The starting design is a 63-residue minibinder that lays its third helix against cytosolic iron-sulfur assembly component 2A. All structures here are predicted, and every binding outcome is computed from them rather than measured.

Target: MEHDRAIEVYDIIRTIRDPEKPNTLEELEVVTENCVEVQEIGEDEYLVIIRFTPTVPHCSLATLIGLCLRIKLQRCLPFRHKLEIYISEGTHSTEEDINKQINDKERVAAAMENPNLREIVEQCVTEPD

Starting design: PHYRYDAAEYAEMREIGPEYYDAIYREVDAMVRAHPGASEAELRRLVRVIMAKFMFMKILNQQ

Co-folded model of the target and the binder:
Amino acid sequence: MEHDRAIEVYDIIRTIRDPEKPNTLEELEVVTENCVEVQEIGEDEYLVIIRFTPTVPHCSLATLIGLCLRIKLQRCLPFRHKLEIYISEGTHSTEEDINKQINDKERVAAAMENPNLREIVEQCVTEPD
Amino acid sequence: PHYRYDAAEYAEMREIGPEYYDAIYREVDAMVRAHPGASEAELRRLVRVIMAKFMFMKILNQQ
């Protein structure tokens, strides 16, 4: 059950396009199957944990990738979930800041009201097919 | 070799805020140096990504 859920999550995020490169997150190894962990935390509710490796080690790109992950999973996952997102590199407090920041629903909503930011996110999360 | 910002890009920078200007200039300059031979269209696309990153940082840190 959790293994099947992890496969569902990975299939959704692997095709997200990198904001800077002409590649998907899978192609750049930003995400891999092993990056996704899913734990059942209640009836029909799951904790989804994603650890990713950004293509460059700076927080502004990692934060944008985190937003793309959240938006695509919110749209596409067929089950209720809580989402935790971390950077695999584990540098100082950046990973904690990313998770805290992208869990703030008002800030996420504010980000998606910005036309330029919304356009970038849409380009990253929209399926090419 | 210097990236020439257009009016829309300057307007975006003003909306992001002056506390980010030096960081934006440095990141755009580094991006241009990392992409020798890139077309103007490619550079403008990457500048839009950079601006979006800083806009998001502003939103996360000030609201």

At one end of that helix, binder Arg45, Leu46 and Val49 meet the target's Pro19–Glu20 loop, while binder Arg48 and Lys53 form salt bridges with target Glu119 and Glu20, respectively. Further along, binder Phe56 lies among target Thr63, Leu67, Ala111 and Leu117, and binder Ile59 and Leu60 reach the target stretch from Gln101 to Ala111.

## Variant 1

How is predicted binding affected by K53G? Positively. Binder Lys53 gives up its salt bridge to target Glu20 and its packing against Ser60, Leu61 and Leu64, leaving a glycine that only grazes the surface. Meanwhile binder Glu27, on helix 2, gains contact with target His58 and hydrogen bonds to Ser60 and the Cys59 backbone. Removing the long side chain probably lets the binder settle closer. This becomes the working design.

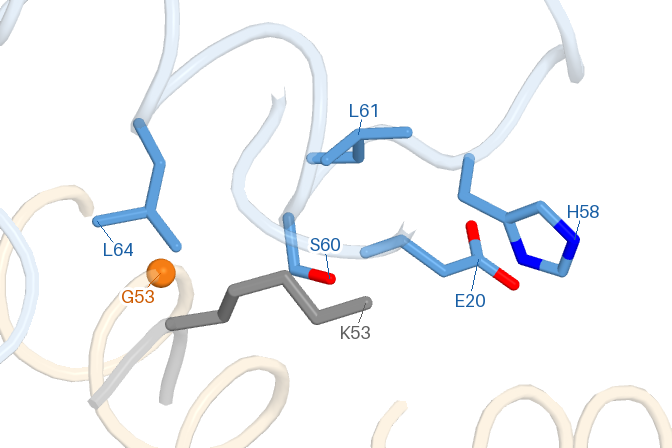
K53G, with the old side chain in gray, the new residue in orange, and target Glu20, His58, Ser60, Leu61 and Leu64 in blue. Only one of the repeated predictions is pictured each time, with dashes for its possible hydrogen bonds; a bond that most other predictions lack is treated as absent in the text.

## Variant 2

Up, down or flat: where does modelled binding go after M57L? Flat. Binder Met57 rests against target Cys59 and Thr63, whereas leucine reaches only Thr63, suggesting that this Cys59 contact adds little. Methionine stays.

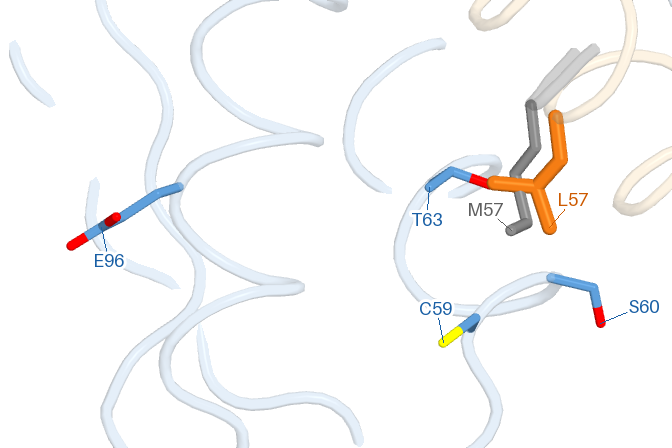
M57L beside target Cys59, Ser60 and Thr63.

## Variant 3

If we introduce H35M, should we expect the binder to improve? No, expect no meaningful change. His35, in a binder loop, only brushes target Glu20, and methionine finds no lasting partner, so little seems at stake. Histidine stays.

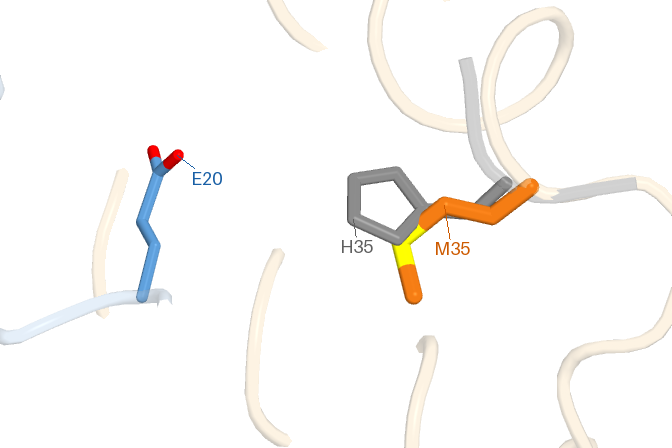
H35M near target Glu20.

## Variant 4

Is the target predicted to be bound less tightly after I59W? Yes, less tightly. Tryptophan keeps isoleucine's contacts with target Ala110 and Ala111 but loses Arg107, which also loses its hydrogen bond with the backbone of binder Gln62. The bulky ring may displace the end of helix 3. Isoleucine stays.

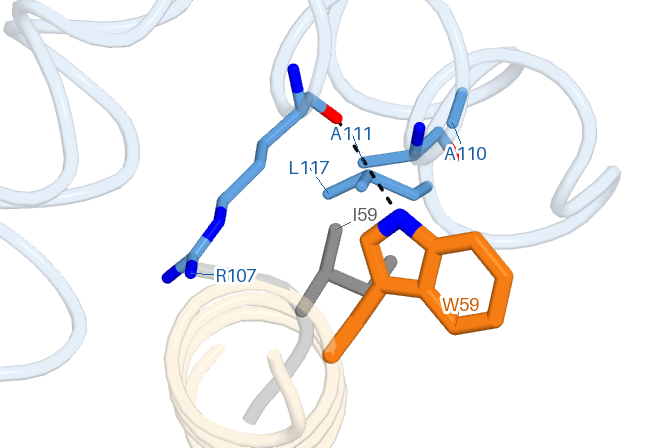
I59W with target Arg107, Ala110 and Ala111.

## Variant 5

Would L60I be worth keeping for binding purposes? Not especially; predicted binding barely changes. This helix 3 side chain moves from target Ile102 to Gln101 and Arg107, and its backbone gains a hydrogen bond to Arg107. The exchange appears even, and the working design is unchanged.

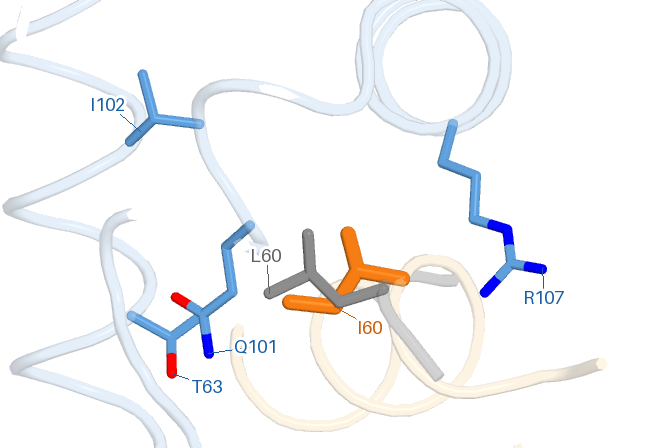
L60I among target Gln101, Ile102 and Arg107.

## Variant 6

Is G53I likely to hurt the interaction? Yes, it is predicted to. Binder Gly53 sits lightly against target Ser60, Thr63 and Leu64, but with isoleucine the complex cannot be modelled reliably. A branched side chain plausibly crowds that target helix, though there are no trustworthy contacts to confirm it. Glycine stays.

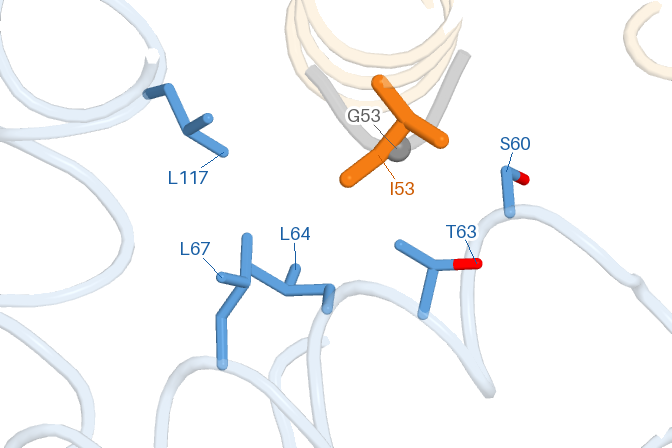
G53I facing target Ser60, Thr63 and Leu64.

## Variant 7

How is computed binding affected by M51R+I59M? It isn't, really. Binder position 51 makes no persistent target contact as either residue. At position 59, methionine keeps target Ala111 and trades Arg107 and Ala110 for Asn114, perhaps because its flexible chain adapts to the surface. Neither substitution is kept.

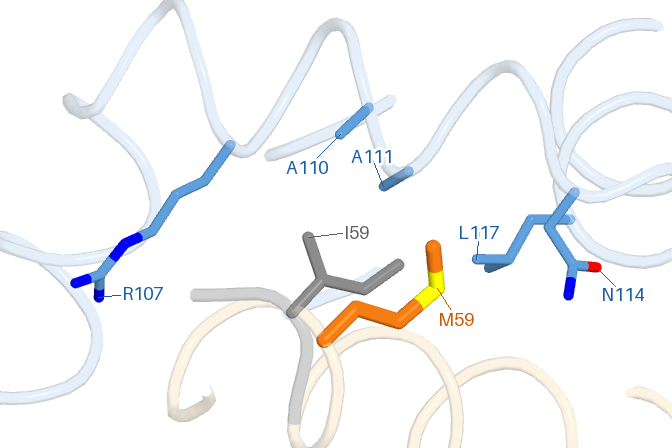
I59M with target Arg107, Ala110, Ala111 and Asn114.

## Variant 8

Does predicted binding go up, go down or stay flat after E19Q+L60V? Up. Binder position 19, on helix 2, stays out of contact. Binder Val60 meets target Gln101 and Arg107 where leucine meets Ile102, and binder Phe56 gains target Val108. The smaller valine may help the nearby ring seat itself, but neither substitution is tested alone. Both enter the working design.

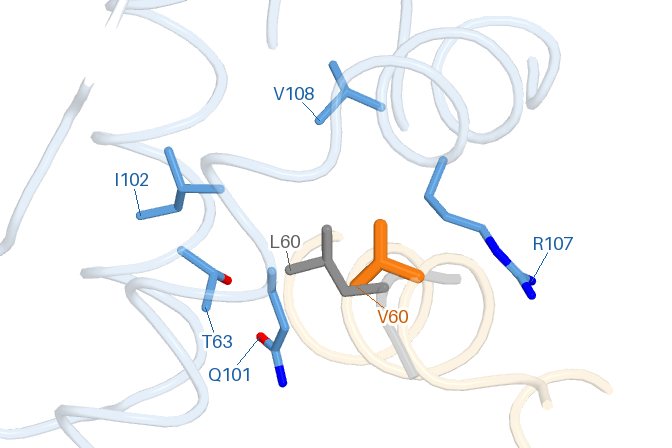
L60V among target Gln101, Ile102, Arg107 and Val108.

## Variant 9

If we introduce M31H+V49Y, should we expect improvement? No, expect a steep decline. Binder position 31 goes from skimming target His58 to resting on Cys59. Binder Tyr49 keeps valine's contact with target Pro19 and adds Ile120 and a hydrogen bond to Gln123.

Despite these and other gains, binder Glu27 loses its packing against target His58 and its bond to the Cys59 backbone, and binder Arg45 loses its bond to the target Glu20 backbone. New contacts seem to displace more valuable ones, though either substitution could be responsible. Both are dropped.

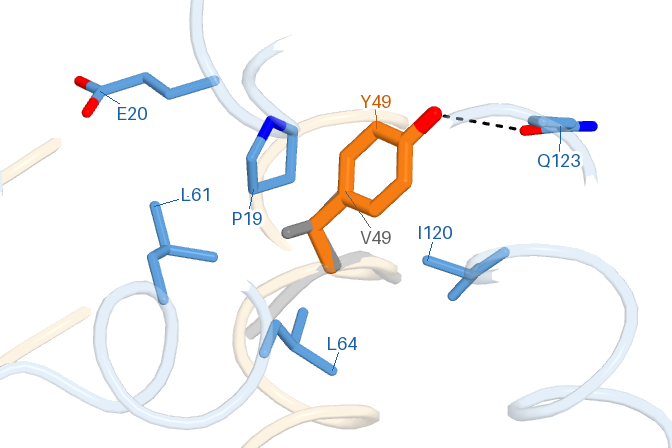
V49Y with target Pro19, Ile120 and Gln123.

## Variant 10

Will the target be held less tightly after A23E? No, about equally tightly, by prediction. Binder Ala23, on helix 2, has no stable contact, and glutamate only just reaches target Cys59. The backbone bond from binder Gln62 to target Arg107 disappears without evident cost. Alanine stays.

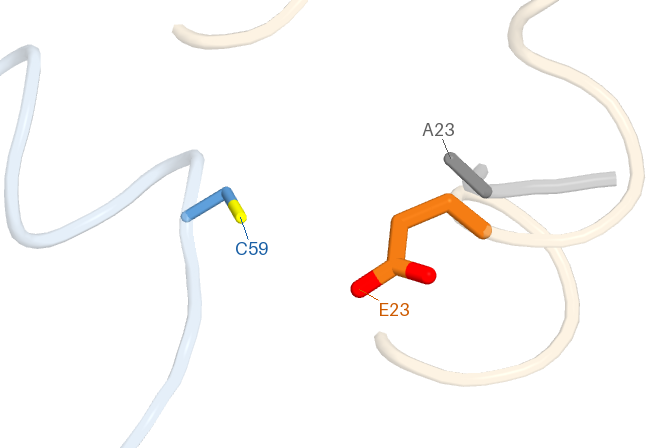
A23E near target Cys59.

## Variant 11

Would I50L be worth adopting? Not especially; computed binding hardly moves. Binder Ile50 grazes target Glu20 and Ser60, while leucine lies against Leu61. Binder His35 gains packing with target Glu20, and binder Arg48 a hydrogen bond to target Asn116, yet the additions bring no clear benefit. Isoleucine stays.

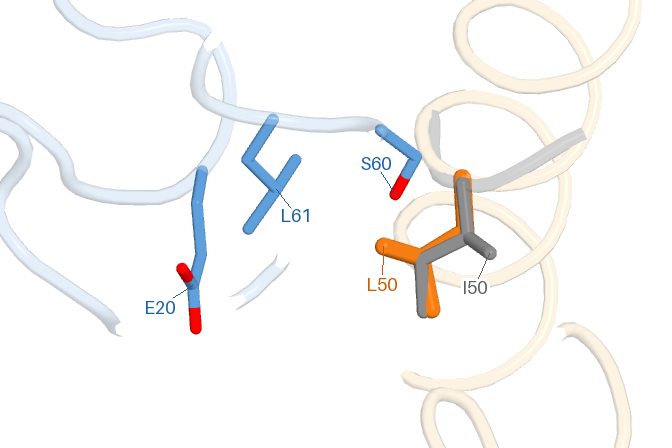
I50L beside target Glu20, Ser60 and Leu61.

## Variant 12

Is G53F likely to harm the interaction? Yes, the predicted harm is large. Where glycine fits close to target Ser60, Thr63 and Leu64, phenylalanine leaves the binder without a dependable placement. Lysine, isoleucine and phenylalanine all fare worse than glycine, which points to a shortage of room. Glycine stays.

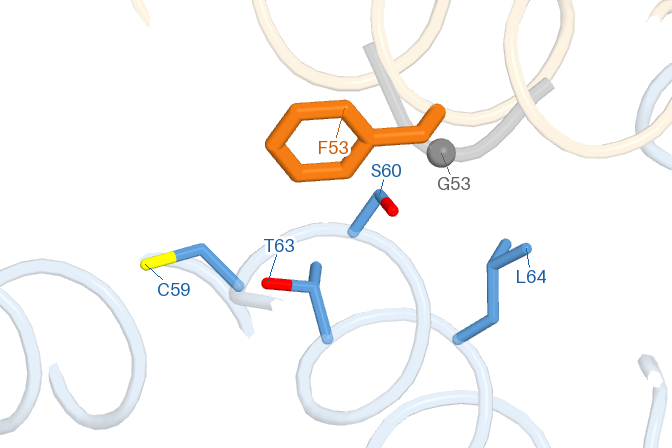
G53F facing target Cys59, Ser60, Thr63 and Leu64.

## Variant 13

How does F56V affect modelled binding? Negatively. Valine still touches target Thr63, Leu67 and Leu117 but no longer reaches Val108 or Ala111, and binder Ala52 loses target Leu117. This largely hydrophobic patch apparently needs a broader side chain to fill it. Phenylalanine stays.

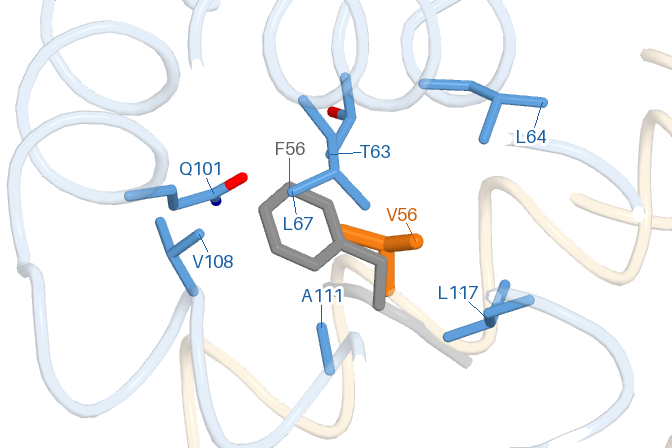
F56V among target Thr63, Leu67, Val108, Ala111 and Leu117.

## Variant 14

Up, down or flat: what is predicted for binding after E27K? Down, and far down. Lysine still touches target His58 but loses glutamate's hydrogen bonds to Ser60 and the Cys59 backbone, and binder Phe56 loses target Val108. A carboxylate can accept hydrogen bonds at the start of a helix, where Cys59 and Ser60 sit; lysine cannot, which likely explains the drop. Glutamate stays.

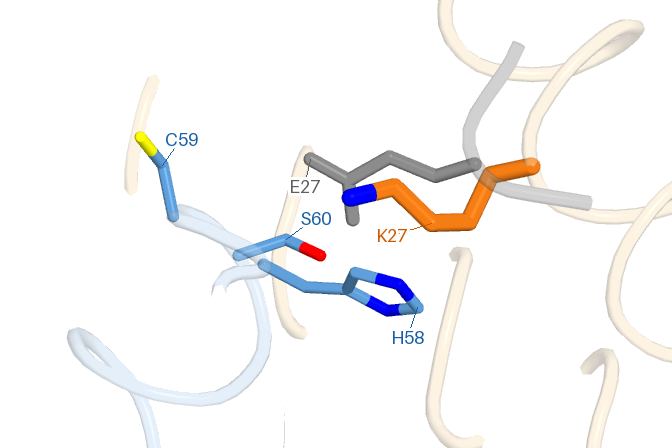
E27K beside target His58, Cys59 and Ser60.

## Variant 15

With E27N+F56V, should we expect a better binder? No, expect a large decline. Binder Asn27, shorter than glutamate and neutral, hydrogen-bonds to target His58 instead of Cys59 and Ser60. Binder Val56 retains only target Thr63 and Leu117, and binder Ala52 again loses Leu117. The pair fares worse than F56V alone, suggesting that asparagine adds its own cost. Neither is kept.

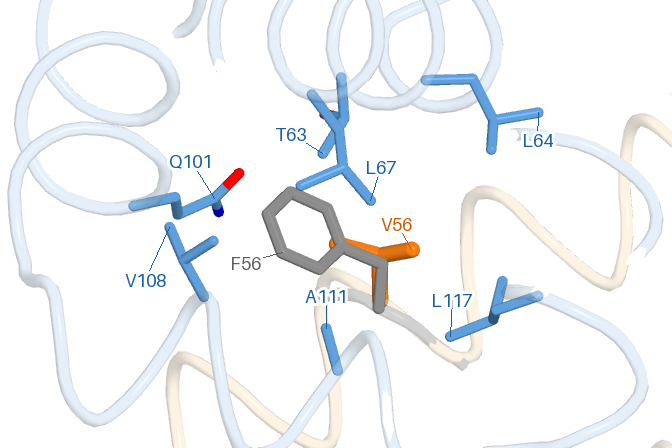
F56V in the double variant, with target Thr63, Leu67, Val108 and Leu117.

## Variant 16

Is the target expected to be bound less tightly after A52E? Yes, less tightly. Binder Ala52 tucks against target Leu117, whereas glutamate reaches Asn116 and Ile120 instead, and binder Phe56 loses target Val108. A longer, charged side chain probably fits poorly at this hydrophobic spot. Alanine stays.

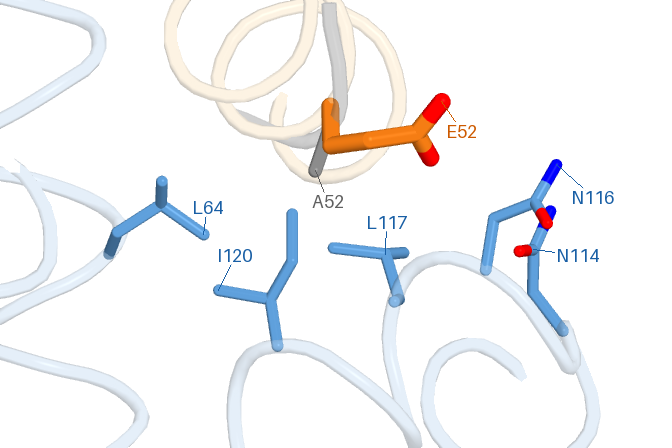
A52E with target Asn116, Leu117 and Ile120.

## Variant 17

Would Y10L be worth keeping? Yes, predicted binding improves with it. Neither residue at this helix 1 position makes a lasting target contact, although the backbone of binder Val60 gains a hydrogen bond to target Arg107. The contacts do not explain how so distant a substitution helps. It joins the working design.

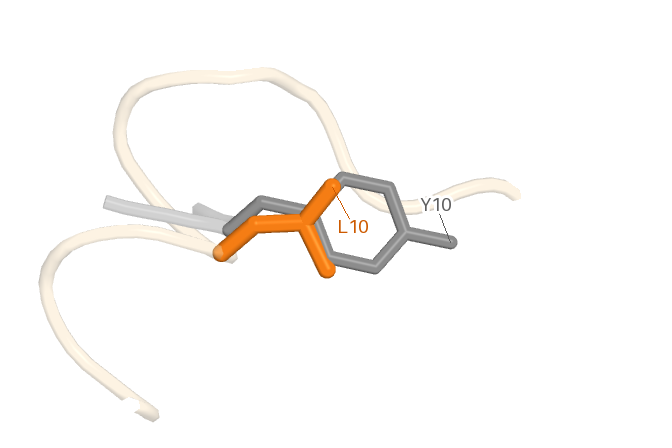
Y10L, with no target residue near enough to draw.

## Variant 18

Is A34E+I59L likely to hurt the interaction? No, it is predicted to help. On helix 2, binder Glu34 forms a hydrogen bond to target His58, where alanine has no contact. Binder Leu59 keeps target Ala111 but loses Ala110, and binder Gln63 gains a hydrogen bond to target Arg107. The new polar contacts may account for the gain, but credit cannot be divided between the substitutions. Both are kept.

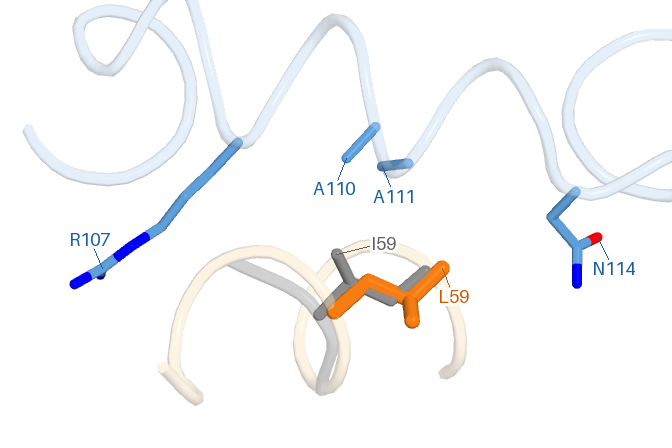
I59L beside target Arg107, Ala110, Ala111 and Asn114.

## The resulting design

The best design overall carries Y10L+E19Q+A34E+K53G+I59L+L60V. Its interface is modelled with confidence, and its predicted binding is far better than the starting design's.

Final design: PHYRYDAAELAEMREIGPQYYDAIYREVDAMVREHPGASEAELRRLVRVIMAGFMFMKLVNQQ

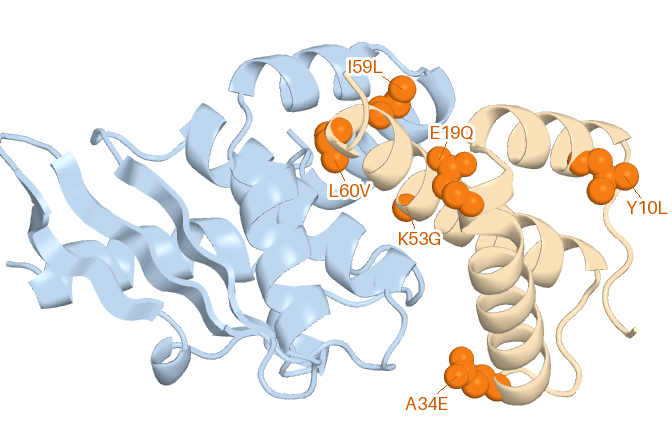
The final complex, with the target in pale blue, the binder in pale orange and the changed side chains as orange spheres.

The predictions favor a helix 3 that lies close to the target, with glycine at binder position 53, a small alanine at 52 against target Leu117, and a broad phenylalanine at 56 across the hydrophobic patch. On helix 2 they strongly favor glutamate at 27, hydrogen-bonded to target Cys59 and Ser60. Binder Arg45 holds the target's Pro19–Glu20 backbone and binder Arg48 pairs with target Glu119, though neither arginine is varied.

Binder Glu34, Leu59 and Val60 are favored only as members of paired substitutions, and Leu10 helps without touching the target. The predictions argue against bulk at binder position 53, glutamate at 52, valine at 56, tryptophan at 59 and the M31H+V49Y pair, and they weigh heavily against changes that cost Glu27 its hydrogen bonds.